The target is a VOC domain-containing protein from Lentilactobacillus. Its site spans helices, strands and loops, where hydrophobic side chains lie among charged ones, and the binder is a 70-residue helical minibinder. All structures described here are computed, and the binding outcomes are predictions drawn from them rather than measurements.

Target sequence: MNIREIEALNLPVSNLQASLRFYHEVFDLPILELADDVKAARLAKQLLIFSPQEVVNPIEFSVVAKDSVAALESHLANYGVDIKQPAHTVKVMGRDATAIVVADLDDNLITINTYAQKG

Starting binder sequence: GIYKIDITKEEFKSLLDLLFKKYENDIEQFDRPDKFINNLIEGVADPELRKELKKFYEEEKAEFLKKVNQ

Here is the predicted structure of the unmutated complex.
């Protein structure tokens, strides 16, 4: 078996258009239309594929941000994002990250990790 | 290709139901969804729809806040 990398994540949502707006505006992700009227957000080389559901069982995932923590905090506040855990230090595979945990409209949890740049 | 995001009034009503239910027991945090909803309305391209959604939201918000003010 020769598995390489995660290609896409299926993201359950109850209100497709509102969630497309959330991910486009909050995470600054371009929205794509794929085959069979499927919508996705491009996240670097990966896709967040939106899966419309009447009842959402939320998922959790983590992303890396290159922005400063202060810039992230300001942006999240400006867009009225549901912050579940404010900025705090965590270890990720032995490396220190500053994490902010946010929720989307359906309580899918996104941990936004930033790593200090050594200057 | 690139998809242009839009929202119908019916989809907007469903969004309000979702967020009001999420915050009915967490009203001290309601300024967050309020800001998100207002930003979403201001991003609607059709000015007639934008005006209609703004009026509808103000009416629904007033009813929601009345219910939670007990």
């Amino acid at each position: 078996m020769n598995i390489r990398e995660i290609e896409a994540l299926n993201l359950p949502v109850s209100n497709l258009q509102a969630s497309l707006r959330f991910y486009h505006e909050v995470f600054d992700l371009p929205i794509l239309e794929l085959a069979d009227d499927v919508k996705a957000a491009r996240l670097a080389k990966q896709l967040l594929i939106f899966s419309p559901q009447e009842v959402v069982n939320p998922i959790e995932f983590s992303v890396v941000a290159k922005d400063s923590v202060a810039a992230l905090e300001s942006h999240l506040a400006n867009y009225g994002v549901d912050i579940k855990q404010p900025a705090h230090t965590v270890k990720v595979m032995g490396r220190d990250a500053t994490a902010i945990v946010v929720a989307d409209l359906d309580d899918n949890l996104i941990t936004i990790n930033t790593y200090a740049q050594k200057g | 290709g690139i998809y242009k995001i839009d929202i119908t009034k019916e989809e907007f009503k469903s969004l309000l139901d979702l967020l009001f239910k999420k915050y009915e027991n967490d009203i001290e945090q309601f300024d967050r969804p309020d800001k998100f909803i207002n930003n979403l309305i201001e991003g609607v391209a059709d000015p007639e729809l934008r005006k209609e959604l703004k009026k509808f939201y103000e009416e629904e918000k007033a009813e929601f806040l009345k219910k939670v003010n007990q």

Each round edits the parent sequence, meaning the best design so far. Round 1 makes Arg32→Phe in the binder's second helix, where the arginine lies against target Gly80, forms a salt bridge with Asp82 and hydrogen bonds to the Ile83 backbone. Given this edit, binding is expected to be diminished, and the parent stays. The variant cannot be placed reliably on the target. A rigid phenyl ring may fit this shallow, polar surface poorly.

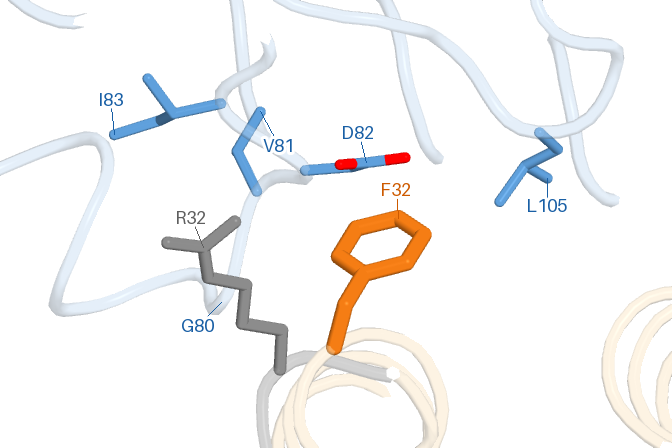
Arg32→Phe near target Gly80, Asp82 and Ile83, with the old side chain gray, the new one orange and target residues blue. Here and below, any dashes link polar atoms that lie close in one sampled model; the text counts only contacts that most of the models share.

Round 2 combines Ile5→Asp, Arg32→Leu and Gly43→Lys. Ile5, in the N-terminal loop, contacts target Leu20, Arg21, His24 and Ile31; in the second helix, Arg32 pairs with target Asp82 and Gly43 grazes target Arg21. The likely reading is a gain in predicted affinity, and all three edits are kept. Lys43 forms a salt bridge with target Glu25 and a hydrogen bond with Tyr79, Leu32 covers target Gly80 and Asp82, and Asp5 only brushes target Arg21. The lysine may outweigh the loop's lost packing and backbone hydrogen bonds, although no edit is isolated.

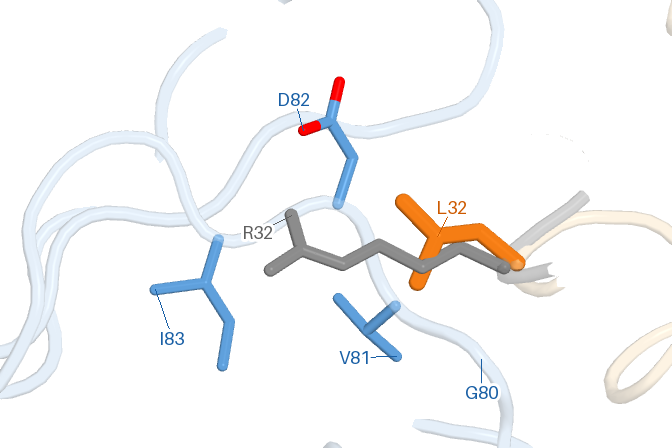
Arg32→Leu beside target Gly80, Val81, Asp82 and Ile83.

Round 3 makes Gly1→Ala, Tyr3→Phe and Leu32→Asp. Gly1 has no steady partner, Tyr3 sits on the patch around target Ile31 and hydrogen bonds to Arg21, and Leu32 covers target Gly80 and Asp82. Against the target, this form is predicted to perform worse than the parent and is dropped. Ala1 grazes target Ile31, Phe3 keeps the packing without the hydrogen bond, and Asp32 approaches the like charge of target Asp82. Binder Glu11 and Ser14 also lose their polar links to target Arg21 and Asn15, respectively. Repulsion and lost bonds could both contribute.

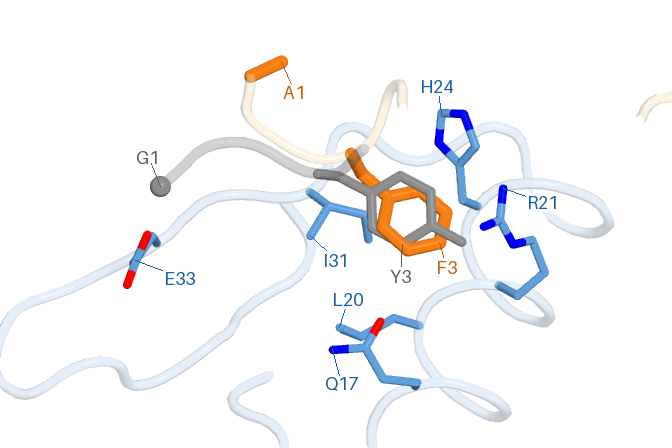
Tyr3→Phe and Gly1→Ala with target Leu20, Arg21, His24 and Ile31.

Round 4 tests Lys4→Leu, at a loop position with no lasting target contact. As a result of the edit, computed affinity holds, and the parent is retained. Leu4 settles onto target Arg21, His24 and Ile31, while binder Tyr3 releases Arg21 and His24. One side chain apparently displaces its neighbor for little net change.

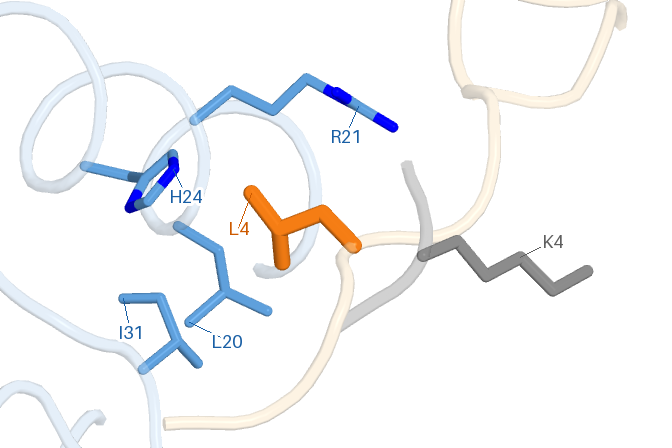
Lys4→Leu with target Leu20, Arg21, His24 and Ile31.

Round 5 pairs Glu24→Lys in the first helix with Pro33→Ala in the second. Glu24 makes no steady contact, and Pro33 just reaches target Gly80. Given these edits, the model expects weaker binding, so neither is kept. Neither new residue engages the target, and binder Tyr3, Ile7 and Glu11 each lose an interaction with target Arg21. The effect seems indirect, perhaps a shift in how the binder sits.

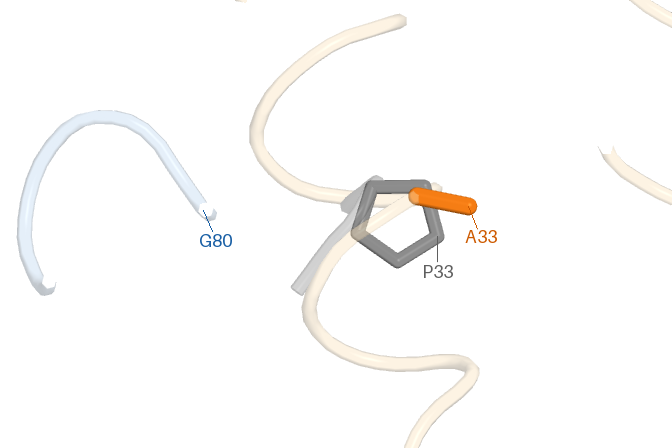
Pro33→Ala beside target Gly80.

Round 6 introduces Asp6→Tyr, Leu18→Asn and Tyr23→Gln. The Asp6 backbone hydrogen bonds to target Arg21; in the first helix, Leu18 rests on target Leu105 and Tyr23 skims target Asp82. The prediction reads as a large loss in affinity, and the variant is discarded. No dependable bound arrangement emerges. Placing a polar amide against the target leucine is a plausible cause, but the other edits may share responsibility.

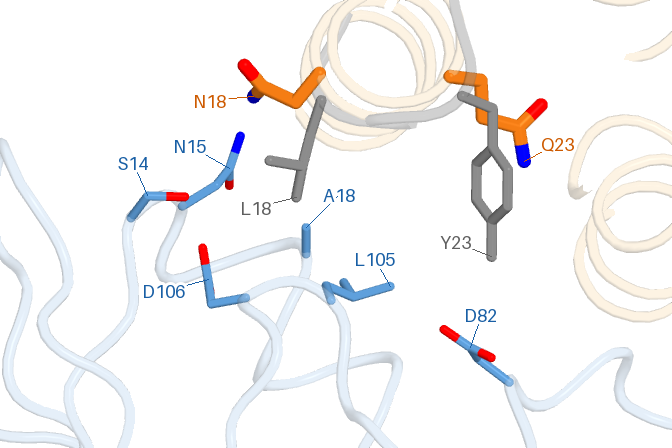
Leu18→Asn and Tyr23→Gln, with the variant overlaid on the earlier design's pose, near target Asn15, Asp82 and Leu105.

Round 7 makes Leu15→Thr and Leu32→Ser. Leu15, in the first helix, touches target Ala18, and Leu32 lies over target Gly80 and Asp82. This form is predicted to perform on a par with the parent, which stays. Thr15 still meets target Ala18, and Ser32 hydrogen bonds to the target Gly80 backbone. Smaller polar residues seem tolerable here, possibly because each preserves a contact.

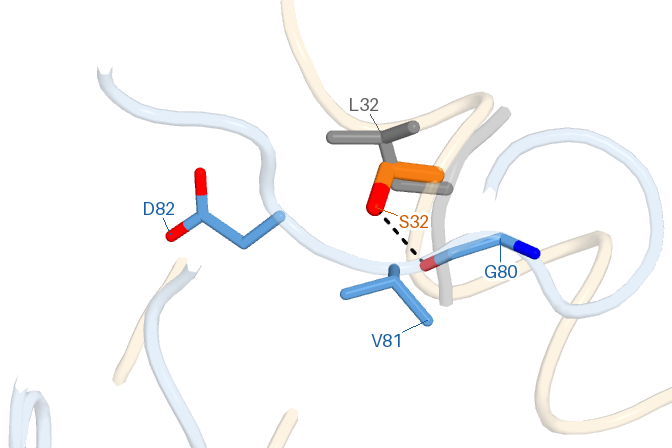
Leu32→Ser beside target Gly80, Val81 and Asp82.

Round 8 tests Phe36→Tyr in the second helix, where the ring meets target Phe22 and Val26. As a result, predicted affinity increases, and the edit enters the parent sequence. Tyr36 keeps target Phe22 and contacts Tyr79 in place of Val26. The gain belongs to this edit alone and may reflect a better fit between the target's aromatic rings, since no hydrogen bond from the new hydroxyl to the target is seen.

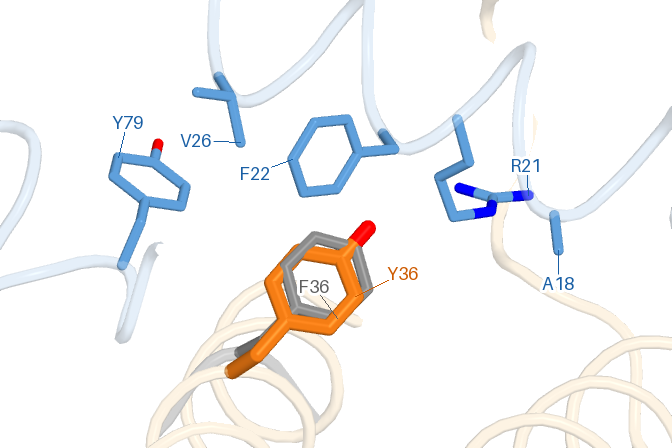
Phe36→Tyr among target Phe22, Val26 and Tyr79.

Round 9 makes Gly1→Ser at the N-terminus, which lightly touches target Ile31. Given this edit, binding is expected to be essentially unaltered, and it is not adopted. Ser1 brushes target Ile31 and Leu32, probably too lightly to matter.

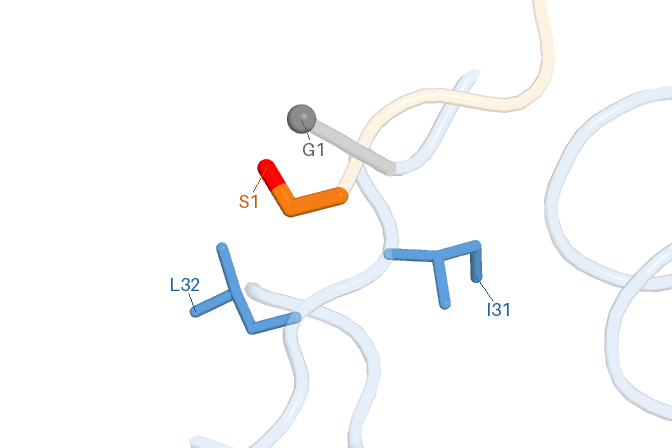
Gly1→Ser beside target Ile31 and Leu32.

Round 10 combines Asp5→Tyr and Asp6→Pro, replacing loop residues in marginal contact with target Arg21. The likely reading is no real difference in modeled affinity, so the parent stands. Tyr5 lies against target Arg21 and His24 and bonds to Arg21 through its backbone, while Pro6 remains peripheral. Binder Tyr3 leaves target Ile31, which may offset the added packing.

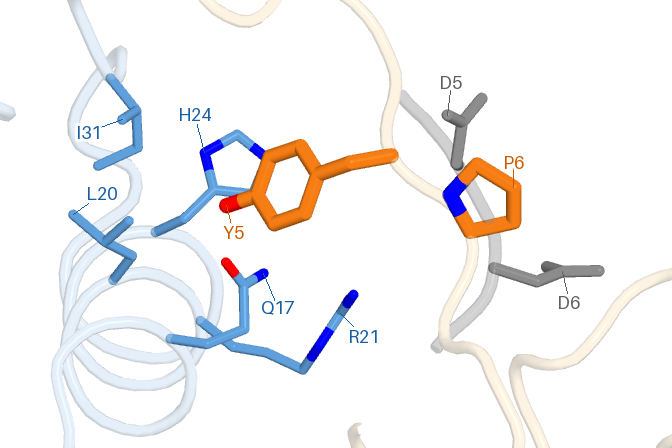
Asp5→Tyr and Asp6→Pro near target Arg21, His24 and Ile31.

Round 11 pairs Lys4→Leu with Gln29→Lys, in the loop between the first two helices. Neither original residue contacts the target steadily. This form is predicted to outperform the parent and replaces it. Leu4 again covers target Arg21, His24 and Ile31 at some cost to binder Tyr3, while Lys29 sits near the like charge of target Lys84. The contacts do not explain the contrast with round 4; either Lys29 or the presence of binder Tyr36 could matter.

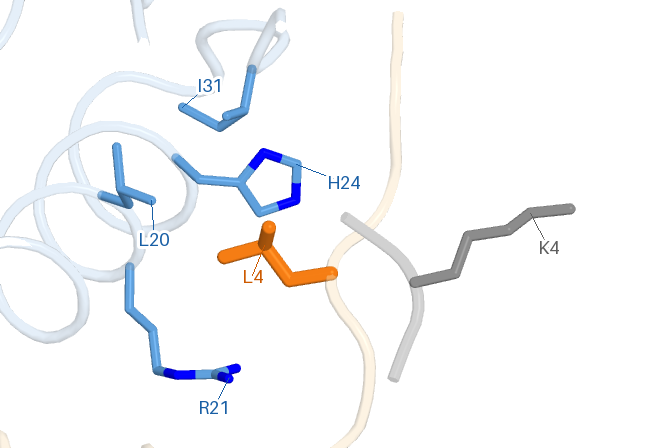
Lys4→Leu beside target Leu20, Arg21, His24 and Ile31.

Round 12 makes Ile7→Met and Ala62→Glu. Ile7, in the N-terminal loop, leans on target Arg21, whereas Ala62 in the third helix has no stable target partner. With these edits, computed affinity holds, and neither is carried forward. Met7 appears to do the same job as isoleucine against target Arg21, and Glu62 stays out of the interface.

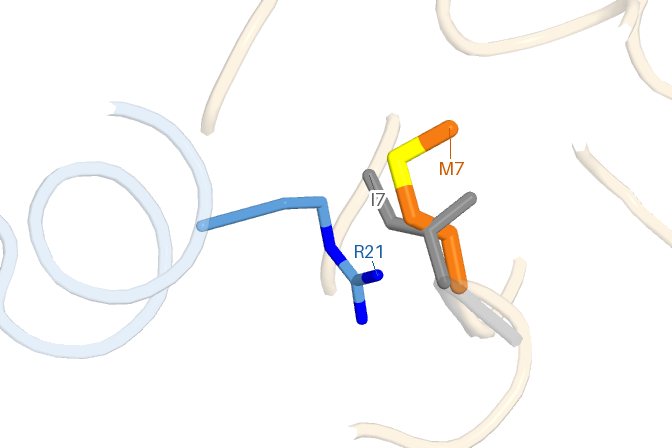
Ile7→Met beside target Arg21.

Round 13 introduces Asp6→Asn, Glu11→Asn, Leu18→Ile and Leu32→Ile. Asp6 grazes target Arg21, while Glu11, in the first helix, forms a salt bridge with it and touches target Gln17. Leu18 meets target Leu105, and Leu32 covers target Gly80 and Asp82. Given these edits, the model expects diminished binding, and the parent stays. Asn6 remains marginal, Asn11 disengages, Ile18 contacts target Asn15 instead, and Ile32 keeps only target Asp82. The lost salt bridge and leucine pairing are plausible causes, though they cannot be separated.

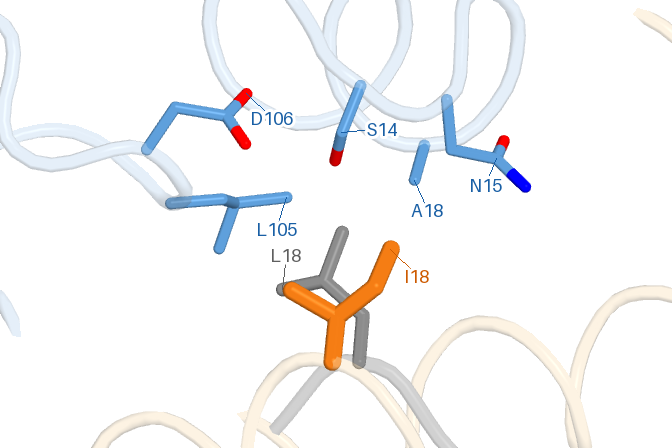
Leu18→Ile near target Asn15, Ala18 and Leu105.

Round 14 combines Gly1→Ser, Asp6→Asn, Ser14→Asp and Asp26→Glu. Loop residues Gly1 and Asp26 lack steady contacts, Asp6 skims target Arg21, and binder Ser14, in the first helix, hydrogen bonds to target Asn15. The prediction points to a gain in affinity, and all four edits are kept. Ser1, Asn6 and Asp14 touch the target only lightly, and Glu26 nears the like charge of target Asp82. The benefit may be indirect, as binder Lys22 gains a salt bridge with target Asp82, despite approaching Lys84, and binder Ile2 reaches target Lys39.

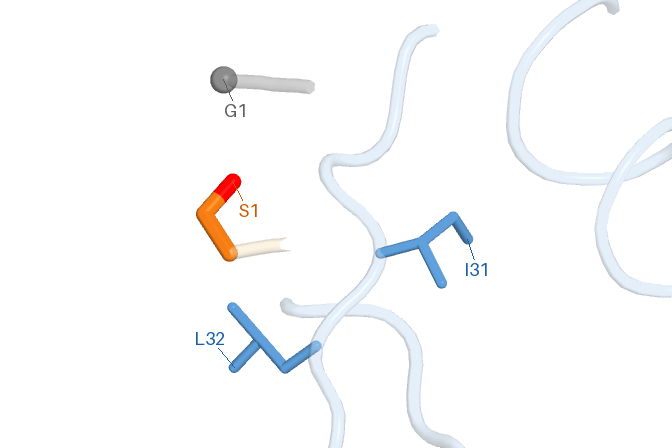
Gly1→Ser near target Ile31 and Leu32, with the old binder overlaid on the new pose.

Round 15 makes Ser1→Gly, Leu4→Lys, Asp5→Ile and Leu32→Tyr. Ser1 brushes the target strand at Ile31, Leu4 covers target Leu20, Arg21, His24 and Ile31, the Asp5 backbone bonds to target Arg21, and binder Leu32 rests on target Gly80. This form is predicted to perform far worse than the parent and is dropped. Its position on the target is too uncertain to assign contacts. The first three edits restore starting residues, so suspicion falls on Tyr32, which echoes the aromatic ring of round 1, although losing Leu4 may also count.

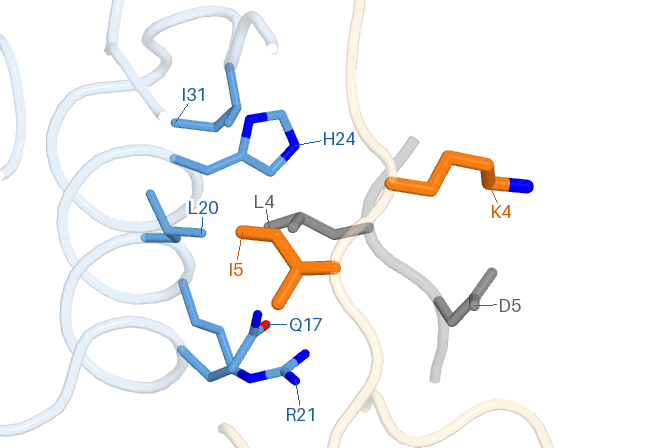
Leu4→Lys and Asp5→Ile with target Leu20, Arg21, His24 and Ile31.

Round 16 tests Asp5→Glu, at the residue whose backbone hydrogen bonds to target Arg21. Following the edit, predicted affinity holds, and the parent is unchanged. Glu5 makes the same bond, which presumably depends little on side-chain length.

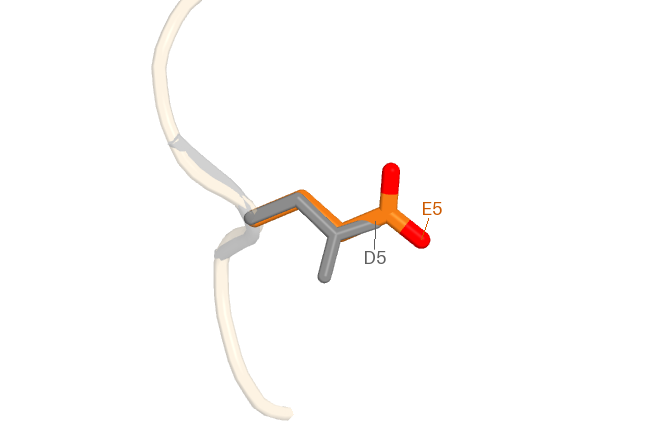
Asp5→Glu, with no target residue near enough to be drawn.

Round 17 introduces Asn6→Tyr, Glu11→Leu, Pro33→Ser and Asn39→Arg. Glu11 pairs with target Arg21 and touches Gln17. The others make glancing contacts: Asn6 with target Arg21, Pro33 with target Gly80, and Asn39, in the second helix, with target Asn78 and Tyr79. Given these edits, binding is expected to weaken, and none is kept. Leu11 lies against target Gln17, Ala18 and Arg21 without a salt bridge, and Ser33 loses contact. The Tyr6 backbone bonds to target Arg21, and Arg39 to the target Asn78 backbone. These additions may fail to repay the lost charge pair, especially as binder Ile7 and Leu40 also leave target Arg21.

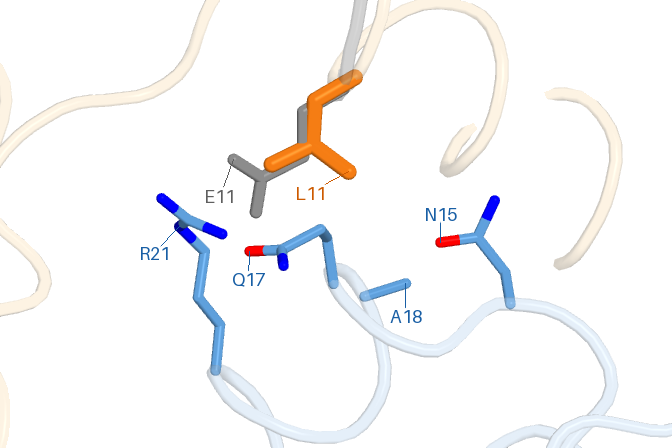
Glu11→Leu with target Asn15, Gln17, Ala18 and Arg21.

The best design overall is the one from round 14, which is predicted to bind far better than the start and has a confidently modeled interface. It carries Gly1→Ser, Lys4→Leu, Ile5→Asp, Asp6→Asn, Ser14→Asp, Asp26→Glu, Gln29→Lys, Arg32→Leu, Phe36→Tyr and Gly43→Lys.

Final binder sequence: SIYLDNITKEEFKDLLDLLFKKYENEIEKFDLPDKYINNLIEKVADPELRKELKKFYEEEKAEFLKKVNQ

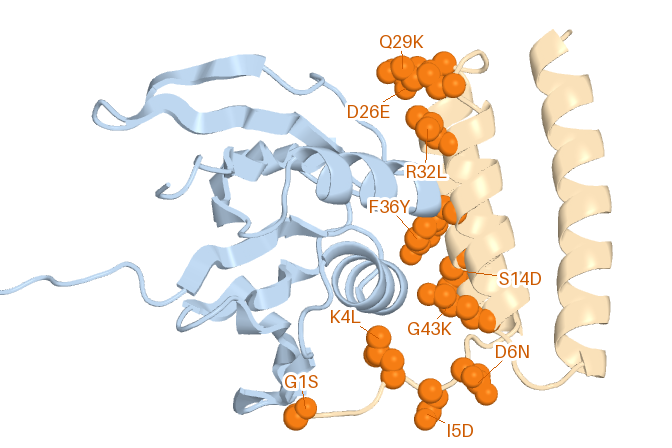
The whole final complex, with the target pale blue, the binder pale orange and side chains that differ from the start as orange spheres.

The predictions favor a binder that surrounds target Arg21, with an acidic side chain at position 11, nonpolar ones at 7 and 40, and a backbone hydrogen bond from the N-terminal loop. That loop also supplies a hydrophobic residue, here Leu4, to the patch of target Leu20, His24 and Ile31, although further hydrophobic residues tend to displace their neighbors. Along the helices, the favored pattern is leucine at 18 against target Leu105, lysine at 22 toward target Asp82 and Asp107, tyrosine at 36 against target Phe22 and Tyr79, and lysine at 43 toward target Glu25 and Tyr79. Only the benefit of Tyr36 is isolated by a single edit.

At binder position 32, facing target Gly80 and Asp82, the predictions accommodate leucine or serine and disfavor the variants carrying an aromatic ring, aspartate or isoleucine. They also disfavor every variant that replaces binder Glu11, Leu18 or Pro33. Those replacements always come with other edits, so keeping these residues is a prudent inference rather than a demonstrated requirement.